User: The target is the large ribosomal subunit protein uL24, from a bacterium of the PVC group. The site is awkward: positively charged lysines, a few acidic residues and greasy side chains lie close together, so a binder has to answer all three. The binder is an antibody Fv.
Target sequence: MKMHVKRGDTVLVLSGADAGKTGKVLQVFPSQARAIVEGIRQVTRHLRKSQDYPKGAIIKKEAPLHVSKLKRQASAAKSVPPRPEKKAK
Starting heavy and light chains: VH: QVHLQQSGAELLRPGTSVKMSCKASGYTFTDYTMGWTKQRPGHGLEWIGDIDLEDGQINYNEKFKGKATLTADKSSSTAYMQFSSLTSEDSAIYYCARGRTPTSSYHGMGYWGQGTSVTVSS VL: DIILTQDELSNPVTSGESVSISCRSSKSVEDIYGLLALNWFLQRPGQSPQLLIYLASFRESGVSDRFSGSGSGTDFTLEISRVKAEDVGVYYCQQSRSFPLTFGGGTKLEIK

Predicted starting complex, target first:
């Protein structure tokens, strides 16, 4: 499968919860047509105790997303506006 | 532009406590993780712990658990580290550092304070 | 704990030469997605550490393209081309794969 994005590219997210955000491609998975993009599709993981996390952990990590949601940016990485304040109404 | 301003040098006696500060500016304080690192001559760099200001999670290096206490004041955009029961082994330069992005895993610390020198005289 | 080992450079470096700095990890720093959680810092004399490379090979914004990182699993290299006086200092590798986060012992770069 031919990929239109590669590791190191700056991409724009076209759809979904992160639409309009940009980020750097950290990893690609050509057989799945998926990629990991820095700062995009962040999920909270609750890790049970293990050798890597002896006391467990709660970490944030980018999950892979389908490359059909990505557009390669031709120039330098775009700054993303600061997130809106999360404080609820 | 991101700036981390740390509190001034401290000269302290053994058995006392110290609380050092790291005032952040130029970014949204609550979106990022703030980490703390110890540097002694001959011992390199040691990670003490970090505090995720978004969800409040704190991770400590086990070596410093019970010794270091990480806190923050969101209204003043200031992170704190308190050391208790000081000994000469605590004499070091202590750095605060912010993650390069809001994502907490695998990305390193991109912005560092100037360091706080702590000297514990015996 | 993951132990990172850095070798000393055997000789001072001549300005304009290239140099390689190694870092070896006691355990793999590769995650389930193949990301290598290994970072490189430079600490110049009297200054705070500066992030150069993250995830083994990604250059931090504003860092010269004379710096490049590579490696796999447990063996990592920082390459510095056309060494300049401003590159003098101590280079640290650091892993963020497992708690506690750990640093290598540092590799001092000197120019003769």
């Amino acid at each position: 499968m031919k990929m239109h994005v590669k590791r190191g590219d700056t991409v724009l997210v076209l759809s979904g919860a992160d639409a309009g955000k940009t980020g750097k491609v950290l990893q690609v998975f050509p057989s799945q047509a998926r990629a990991i993009v820095e700062g995009i599709r962040q999920v909270t993981r609750h890790l049970r105790k293990s050798q890597d996390y002896p006391k467990g952990a709660i970490i944030k990590k980018e999950a892979p997303l389908h490359v059909s949601k990505l557009k390669r940016q031709a120039s330098a990485a775009k700054s993303v506006p600061p997130r809106p304040e999360k404080k609820a109404k | 532009q991101v700036h981390l301003q740390q509190s001034g040098a401290e000269l302290l006696r053994p058995g006392t406590s110290v609380k050092m500060s790291c005032k952040a500016s130029g970014y949204t304080f609550t979106d990022y993780t703030m980490g703390w690192t110890k540097q002694r001559p001959g011992h390199g760099l040691e990670w003490i712990g970090d505090i995720d200001l978004e969800d409040g999670q704190i991770n400590y290096n086990e070596k410093f658990k019970g010794k270091a206490t990480l806190t923050a004041d969101k209204s003043s955009s200031t992170a704190y580290m308190q050391f208790s029961s000081l000994t000469s082994e605590d004499s070091a330069i202590y750095y605060c550092a912010r993650g390069r992005t809001p994502t907490s895993s695998y990305h390193g610390m991109g912005y560092w304070g100037q360091g706080t020198s702590v000297t514990v005289s015996s | 704990d993951i132990i990172l080992t850095q070798d000393e450079l055997s000789n001072p470096v001549t300005s304009g030469e290239s140099v390689s700095i190694s870092c070896r990890s006691s355990k793999s720093v590769e995650d389930i997605y193949g990301l290598l959680a290994l970072n490189w810092f430079l600490q110049r004399p009297g200054q705070s550490p500066q992030l150069l490379i993250y995830l083994a090979s990604f250059r931090e914004s504003g860092v010269s393209d004379r710096f490049s990182g590579s490696g796999s699993g447990t063996d990592f290299t920082l390459e510095i081309s056309r060494v300049k006086a401003e590159d003098v200092g101590v280079y640290y590798c650091q892993q963020s794969r497992s708690f506690p986060l750990t640093f290598g012992g540092g590799t001092k770069l000197e120019i003769k």
How does the starting antibody meet this surface?

Model: Every statement here about structure or binding, outcomes included, comes from computational structure prediction, and nothing has been measured. Numbering is sequential along each chain; H: and L: mark the binder's chains, and residues without a prefix are the target's. In the model, H:D52, H:E54 and H:D55 form salt bridges with K60, while H:R100 pairs with E38 and L:R97 with D52. L:Y33, L:L35, L:L55, L:F58 and L:F99 cover greasier ground, including L26, F29, I36 and A57.

User: Take CDR-L1 first. Is binding to the target predicted to be worse or better with L:A37E?

Model: Better, by the prediction, so this variant becomes the parent sequence. L:A37 makes no lasting contact with the target, whereas L:E37 forms a salt bridge with K61. Opposite charges attract, which probably explains the gain. H:E62 also comes to rest against K55.

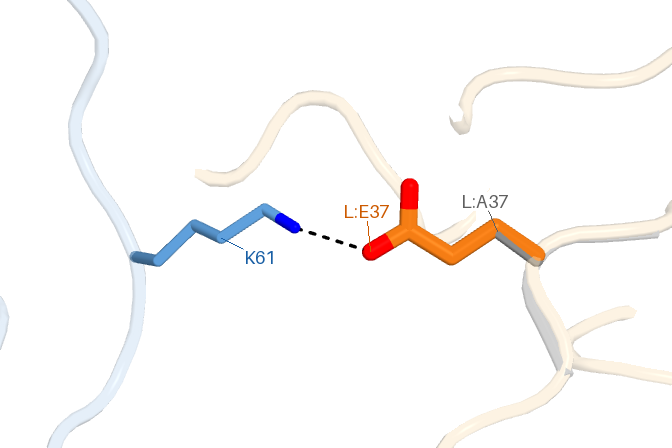
L:A37E beside target K61, with the old binder laid onto the new pose; old side chain gray, new one orange, target blue. In every panel, a dashed line is a polar contact in that particular model; the text follows the consensus of the predictions, so the two can differ.

User: Next, three replacements together: H:Y106R in CDR-H3, L:L35H in CDR-L1 and L:S98D in CDR-L3. Could you give me your best estimate of whether they strengthen, weaken or preserve binding?

Model: They weaken it greatly, by this estimate, and the parent sequence stays. In the parent, H:Y106 lies against K61 and E62 and hydrogen-bonds to E62, L:L35 covers L26, and L:S98 hydrogen-bonds to D52. The variant's placement is too uncertain to read new contacts. A likely problem is like charge: arginine arrives near K61, and aspartate near D52. The three effects can't be separated.

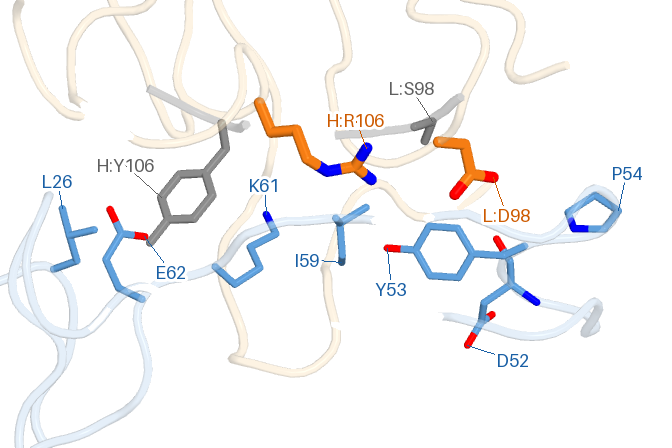
H:Y106R and L:S98D, drawn with target residues including D52, K61 and E62.

User: Now L:Y33F in CDR-L1, with L:S57D and L:F58V in CDR-L2. Could you give me your verdict on this trio: a help, a hindrance, or neither for binding?

Model: A hindrance, the prediction says, so the parent sequence is kept. L:F33 retains everything L:Y33 had: a backbone hydrogen bond to Q27 and packing against F29, I36 and P64. L:D57 trades a hydrogen bond to R7 for a salt bridge with it. L:V58, however, touches only K24, where L:F58 also covers R7 and L26. That smaller side chain may be the cost, though the trio doesn't prove it.

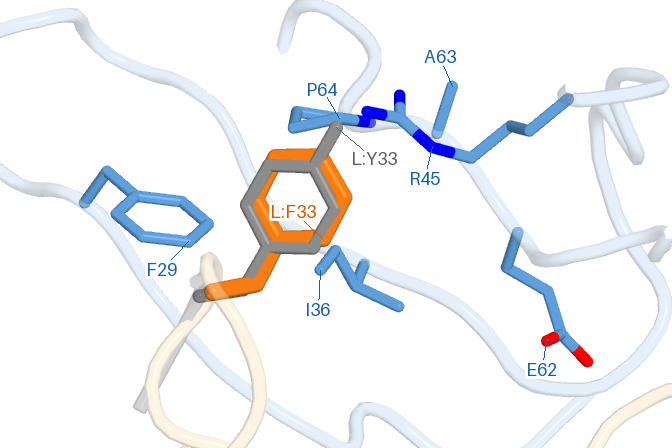
L:Y33F beside target F29, I36 and P64.

User: If we introduced L:Y33F alone, should we expect the binder to improve?

Model: No, expect no meaningful change in predicted binding; the parent sequence keeps its tyrosine. The contacts with Q27, F29, I36 and P64 are all the same. The ring seems to do the work here, and the hydroxyl looks dispensable. That also shifts suspicion for the trio's decline onto L:S57D and L:F58V.

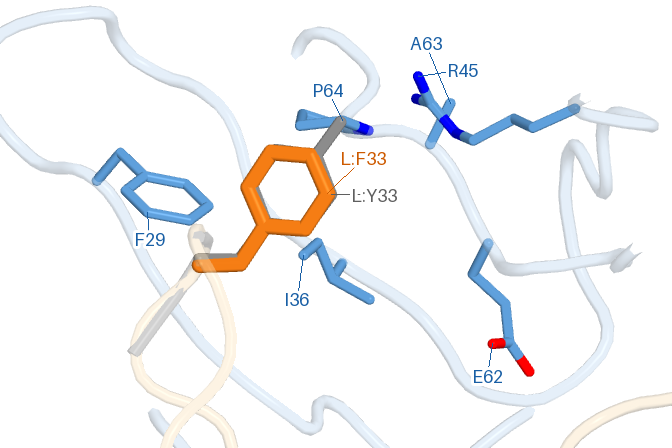
L:Y33F as a single replacement, near target F29, I36 and P64.

User: Its neighbor, then. Is predicted binding worse or better with L:G34Q?

Model: Neither; it is predicted to be unchanged, and the parent sequence stands. Glycine and glutamine alike only graze Q27. Nearby, L:Y33 loses its backbone hydrogen bond to Q27 while L:Y54 gains a hydrogen bond to E38. Those two changes may offset each other.

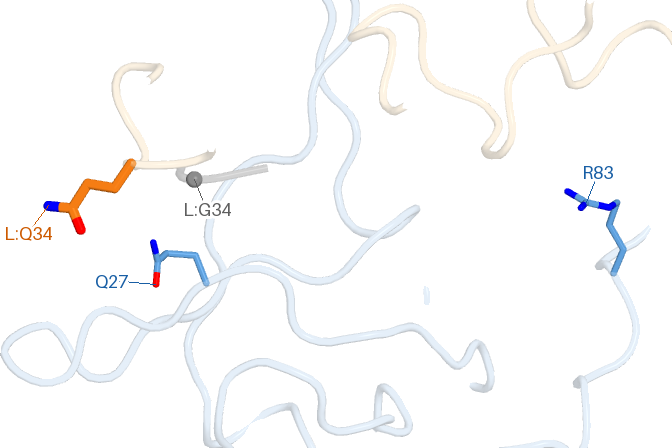
L:G34Q in CDR-L1, with target Q27 and R83.

User: Another trio: H:N59V in CDR-H2, H:Y106S in CDR-H3 and L:E30D in CDR-L1. What is your best estimate: do they strengthen, weaken or preserve binding?

Model: They weaken it by a wide margin, by this estimate, so the parent sequence remains. H:N59 hydrogen-bonds to the backbone of I58, and H:V59 does not. H:S106 loses the tyrosine's contacts with K61 and E62. Position L:30 touches nothing before or after. The whole pose also shifts, costing the L:K27 salt bridge with D52 and the L:F99 contact with A57. Serine is probably too small to replace tyrosine, but the blame can't be divided.

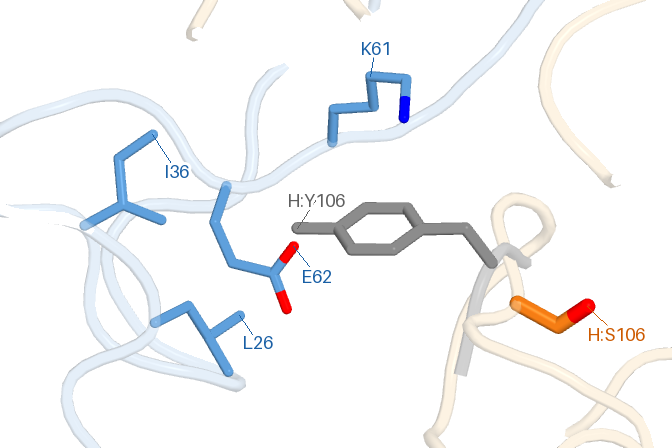
H:Y106S, with target L26, I36, K61 and E62.

User: What is your verdict on H:E54A in CDR-H2: a help, a hindrance, or neither?

Model: Neither, really; predicted binding holds level and the parent sequence is unchanged. H:E54 has a salt bridge with K60, and alanine cannot form one. H:D52 and H:D55 are also acids aimed at K60, so the third is probably a spare.

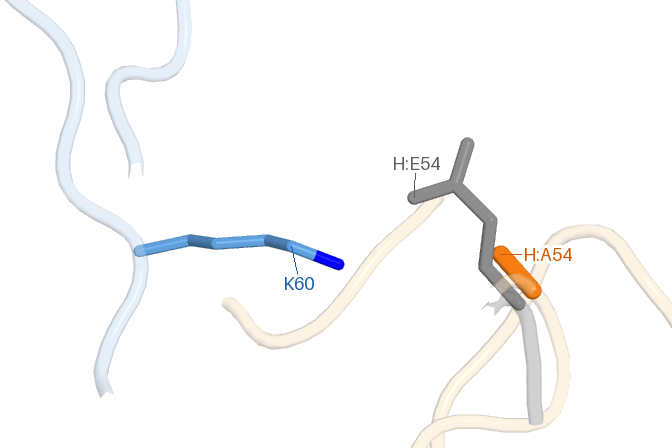
H:E54A opposite target K60.

User: If we introduced L:Y33I in CDR-L1 together with L:F99L in CDR-L3, should we expect the binder to improve?

Model: No, expect a large decline in predicted binding; the parent sequence is retained. L:I33 still meets I36 but loses F29, P64 and the backbone hydrogen bond to Q27. L:F99 has a backbone-to-backbone hydrogen bond with D52 and lies against Y53, A57 and I59; L:L99 keeps none of this. Both positions lose an aromatic ring, a plausible cause, but the pair doesn't say which matters more.

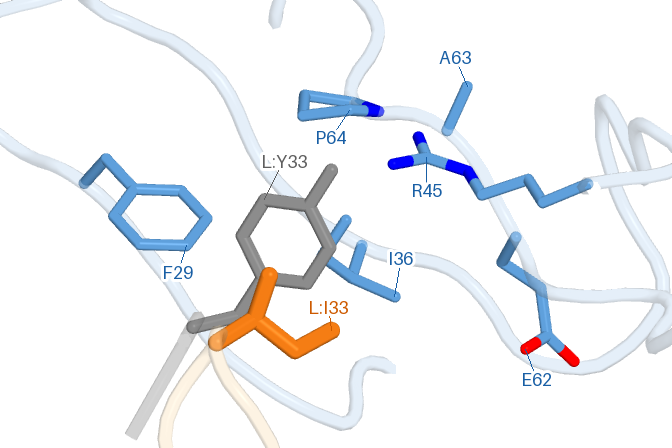
L:Y33I near target F29, I36 and P64.

User: Is binding predicted to be worse or better with H:S104D in CDR-H3, L:L35F in CDR-L1 and L:F99W in CDR-L3?

Model: Worse, and by a lot, in the prediction; the parent sequence holds. There, H:S104 makes a backbone hydrogen bond to Q42, L:L35 covers L26, and L:F99 sits against Y53, A57 and I59. The variant isn't placed reliably enough to show what replaces them. Tryptophan is aromatic too, so a ring alone may not satisfy position L:99; its extra bulk could be a problem. The other two replacements may share the blame.

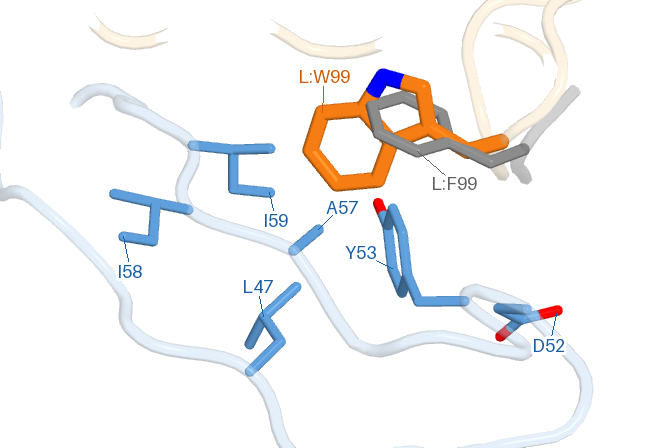
L:F99W, with the variant laid onto the earlier design's pose, near target D52, Y53 and A57.

User: Now L:L55M in CDR-L2, with L:S98N and L:F99L in CDR-L3. Would you estimate that they strengthen, weaken or preserve binding?

Model: They weaken it severely, by this estimate, so the parent sequence carries on. L:M55 leaves L26 and only brushes R7. L:N98 keeps the hydrogen bond to D52, but L:L99 keeps only Y53, and L:R97 loses its salt bridge with D52. New contacts from H:H107 to E62 and from L:L35 to Q27 and I36 evidently don't compensate. Losing the ring at L:99 is a reasonable suspect, not an isolated cause.

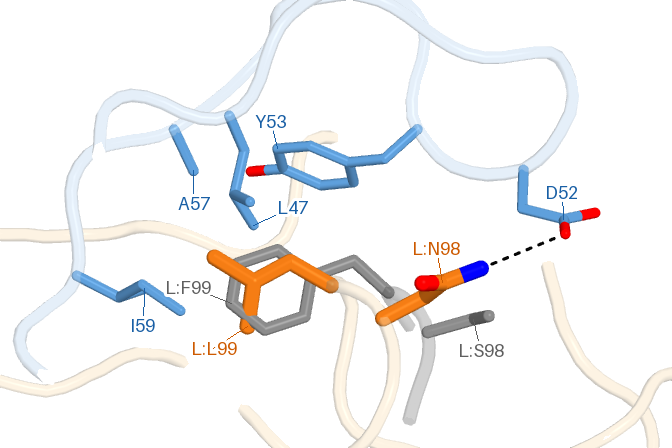
L:S98N and L:F99L around target D52, Y53 and A57.

User: And L:Y33L in CDR-L1 with L:F58I in CDR-L2: a help, a hindrance, or neither?

Model: A serious hindrance, as predicted, and the parent sequence stays put. L:I58 still touches R7, K24 and L26, just as phenylalanine does. L:L33 reaches only I36, giving up F29, P64 and the backbone hydrogen bond to Q27, while L:Y54 gains a hydrogen bond to E38. The contacts therefore point to the missing ring at L:33, although the pair was not split.

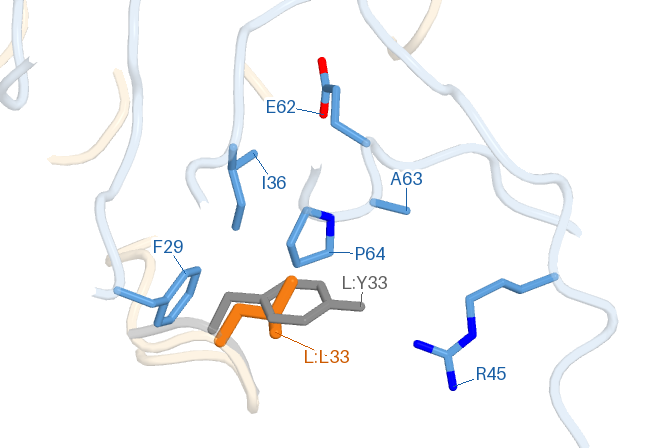
L:Y33L, with target F29, I36 and P64.

User: If we introduced H:Q57H in CDR-H2 along with L:Y33F, should we expect the binder to improve?

Model: Yes, improvement is expected from the prediction, and this variant becomes the parent sequence. H:H57 still lies on I58, as glutamine does, and adds a hydrogen bond to that residue's backbone. L:F33 keeps its predecessor's contacts. Since L:Y33F alone was neutral in this same background, the gain probably comes from the histidine's added polar contact.

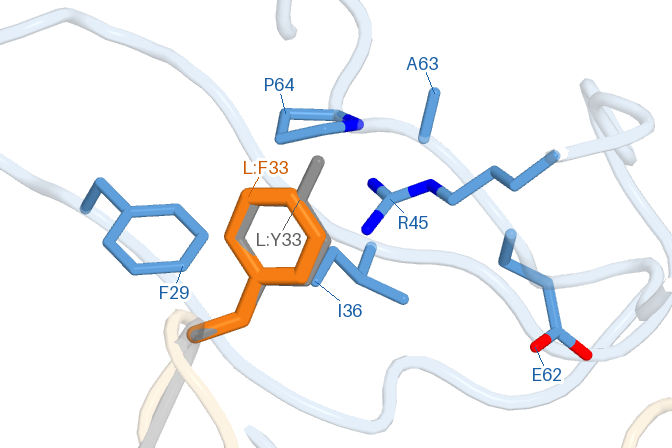
L:Y33F, drawn with target F29, I36 and P64.

User: From that new parent, is predicted binding worse or better with H:N59H in CDR-H2 plus H:S104N and H:G108A in CDR-H3?

Model: Better, by the prediction, so the parent sequence now takes in all three. H:H59 keeps the hydrogen bond to the backbone of I58 and adds packing on A57 and I58. H:N104 loses a hydrogen bond to the backbone of K60, and position H:108 makes no contact either way. The pose shifts: H:Y106 gains L26, while H:H57 drops its new hydrogen bond but stays against I58. The larger surface of histidine at H:59 may help, but no variant isolates it.

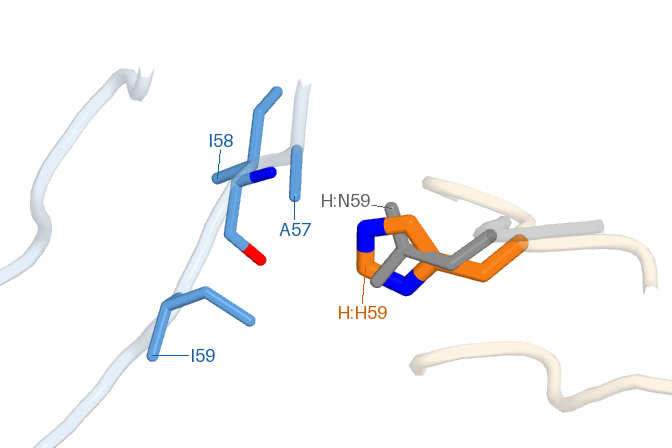
H:N59H beside target A57, I58 and I59.

User: Two CDR-H3 replacements next, H:T101V and H:T103G. What is your best estimate: do they strengthen, weaken or preserve binding?

Model: They preserve it, by this estimate, and the parent sequence does not change. H:V101 stays against E38 as threonine does. H:G103 loses a hydrogen bond to Q42 and most of the contact with Q42 and K60, but H:P102 gains a backbone hydrogen bond to Q42. That new bond may cover the loss.

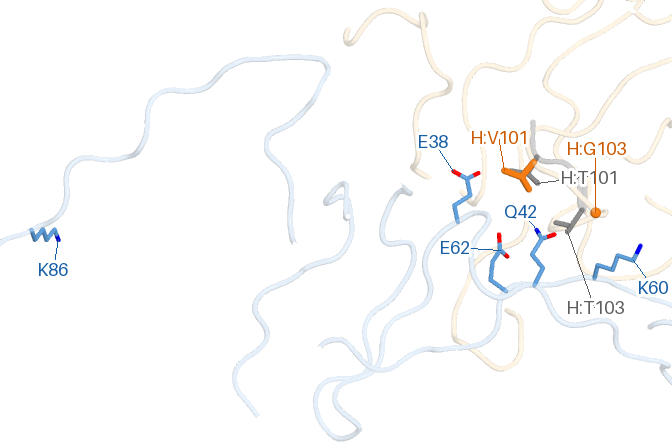
H:T101V and H:T103G, with target E38, Q42 and K60.

User: What is your verdict on H:H57V in CDR-H2, L:E60K in CDR-L2 and L:R97Y in CDR-L3?

Model: A major hindrance, by the prediction, so the parent sequence stays as it is. H:V57 still touches I58, and L:60 is clear of the target in both forms. L:Y97 packs against D52 and makes a backbone hydrogen bond to Y53, but the arginine's salt bridge with D52 is gone. The pose moves too, and H:T103 loses Q42 while H:Y106 loses L26. The missing positive charge is a likely contributor, not a proven one.

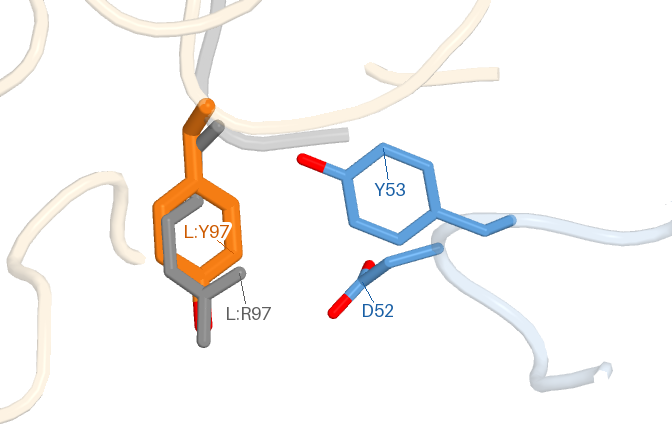
L:R97Y against target D52 and Y53.

User: If we introduced H:T101V by itself, should we expect the binder to improve?

Model: No, expect no meaningful change in predicted binding, and no change of parent sequence. Valine holds the same place against E38, so the threonine hydroxyl seems unimportant. H:Y106 does lose its contact with K61, with no visible penalty.

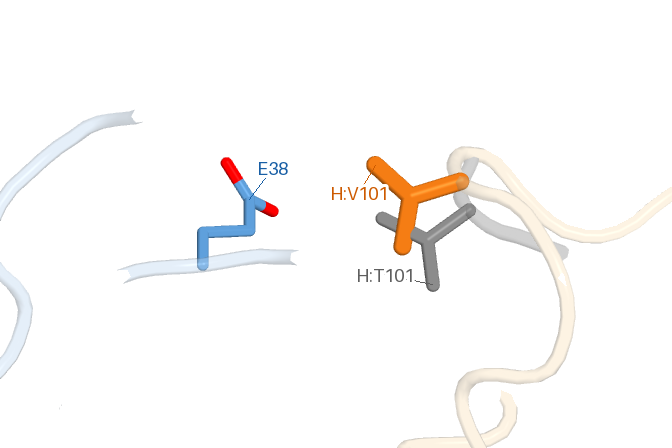
H:T101V as a single replacement, beside target E38.

User: Is binding predicted to be worse or better when H:T101V is joined by H:T33D in CDR-H1 and L:S57M in CDR-L2?

Model: Neither; the prediction is level, and the parent sequence remains. H:33 touches nothing in either form, and H:V101 again sits on E38. L:M57 gives up the serine's hydrogen bond to R7, and H:E54 loses its salt bridge with K60, while H:P102 gains a backbone hydrogen bond to Q42. The lost contacts look individually minor, or offset by the new one.

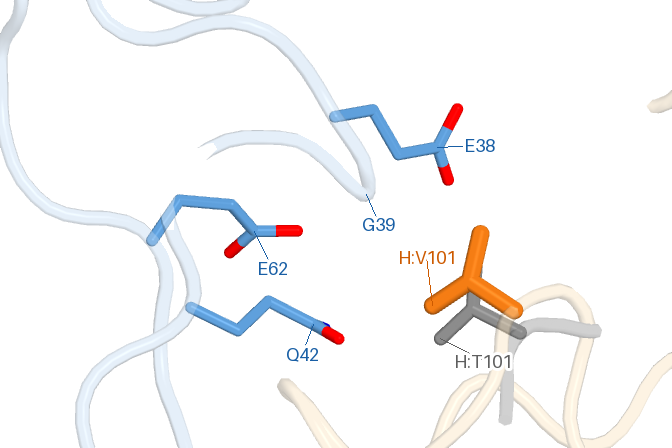
H:T101V in the triple variant, with target E38, G39, Q42 and E62.

User: And L:F33L and L:E37F in CDR-L1 with L:F58P in CDR-L2: would you estimate that they strengthen, weaken or preserve binding?

Model: They weaken it heavily, by this estimate, and the parent sequence is kept. L:L33 holds Q27, F29 and I36 but loses P64. L:F37 cannot form the salt bridge with K61, and L:P58 touches only K24, losing R7 and L26. Contacts from H:E62 to K55, H:Y106 to K61 and L:S57 to R7 vanish as well. Lost charge pairing and lost greasy cover both fit, but their shares are unknown.

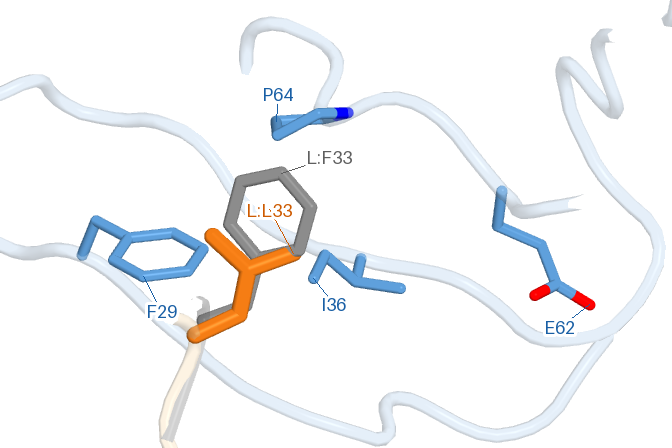
L:F33L near target F29, I36 and P64.

User: Which sequence comes out best overall, and how does it compare with the start?

Model: The best is the current parent sequence, which carries L:A37E, H:Q57H, L:Y33F, H:N59H, H:S104N and H:G108A. It is predicted to bind far better than the starting antibody, and its interface is modelled with confidence.
Best heavy and light chains: VH: QVHLQQSGAELLRPGTSVKMSCKASGYTFTDYTMGWTKQRPGHGLEWIGDIDLEDGHIHYNEKFKGKATLTADKSSSTAYMQFSSLTSEDSAIYYCARGRTPTNSYHAMGYWGQGTSVTVSS VL: DIILTQDELSNPVTSGESVSISCRSSKSVEDIFGLLELNWFLQRPGQSPQLLIYLASFRESGVSDRFSGSGSGTDFTLEISRVKAEDVGVYYCQQSRSFPLTFGGGTKLEIK

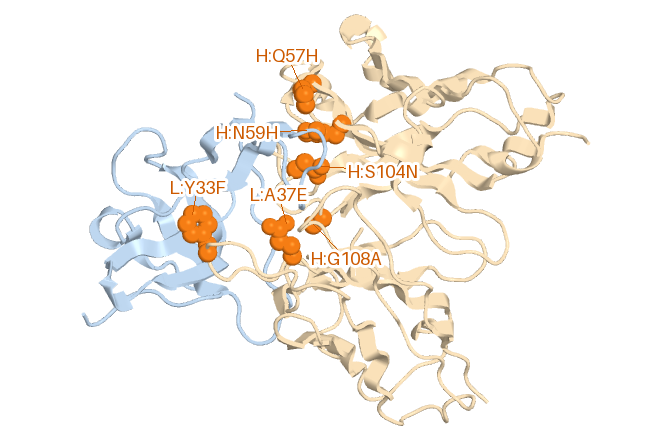
The whole final complex, target pale blue and binder pale orange, with side chains that differ from the start as orange spheres.

User: So what does this target want from a binder?

Model: The predictions favor acids facing the lysines: H:D52 and H:D55 toward K60, with H:E54 apparently spare, and L:E37 toward K61. They favor a positive charge at L:R97 for D52; H:R100 plays the same part for E38, though it was never varied.

Between the charges, the site favors rings. L:33 accepts tyrosine or phenylalanine, while isoleucine and leucine appear only in variants that fall sharply. L:F99 looks demanding: leucine and tryptophan both accompany large declines, always with other replacements. L:F58 and H:Y106 are also best kept, on similarly shared evidence. In CDR-H2, histidine at H:57 and H:59 suits the A57 and I58 stretch, with the case for H:57 the clearer one.

H:T101 tolerates valine, and L:G34 tolerates glutamine. H:103 and L:57 also seem forgiving, though glycine and methionine there were tried only in company.

What to avoid is placing positive charge near K61 or negative charge near D52, shrinking the aromatic contacts, or changing several contact residues at once and then crediting one of them. Whether any of these antibodies really binds remains unknown.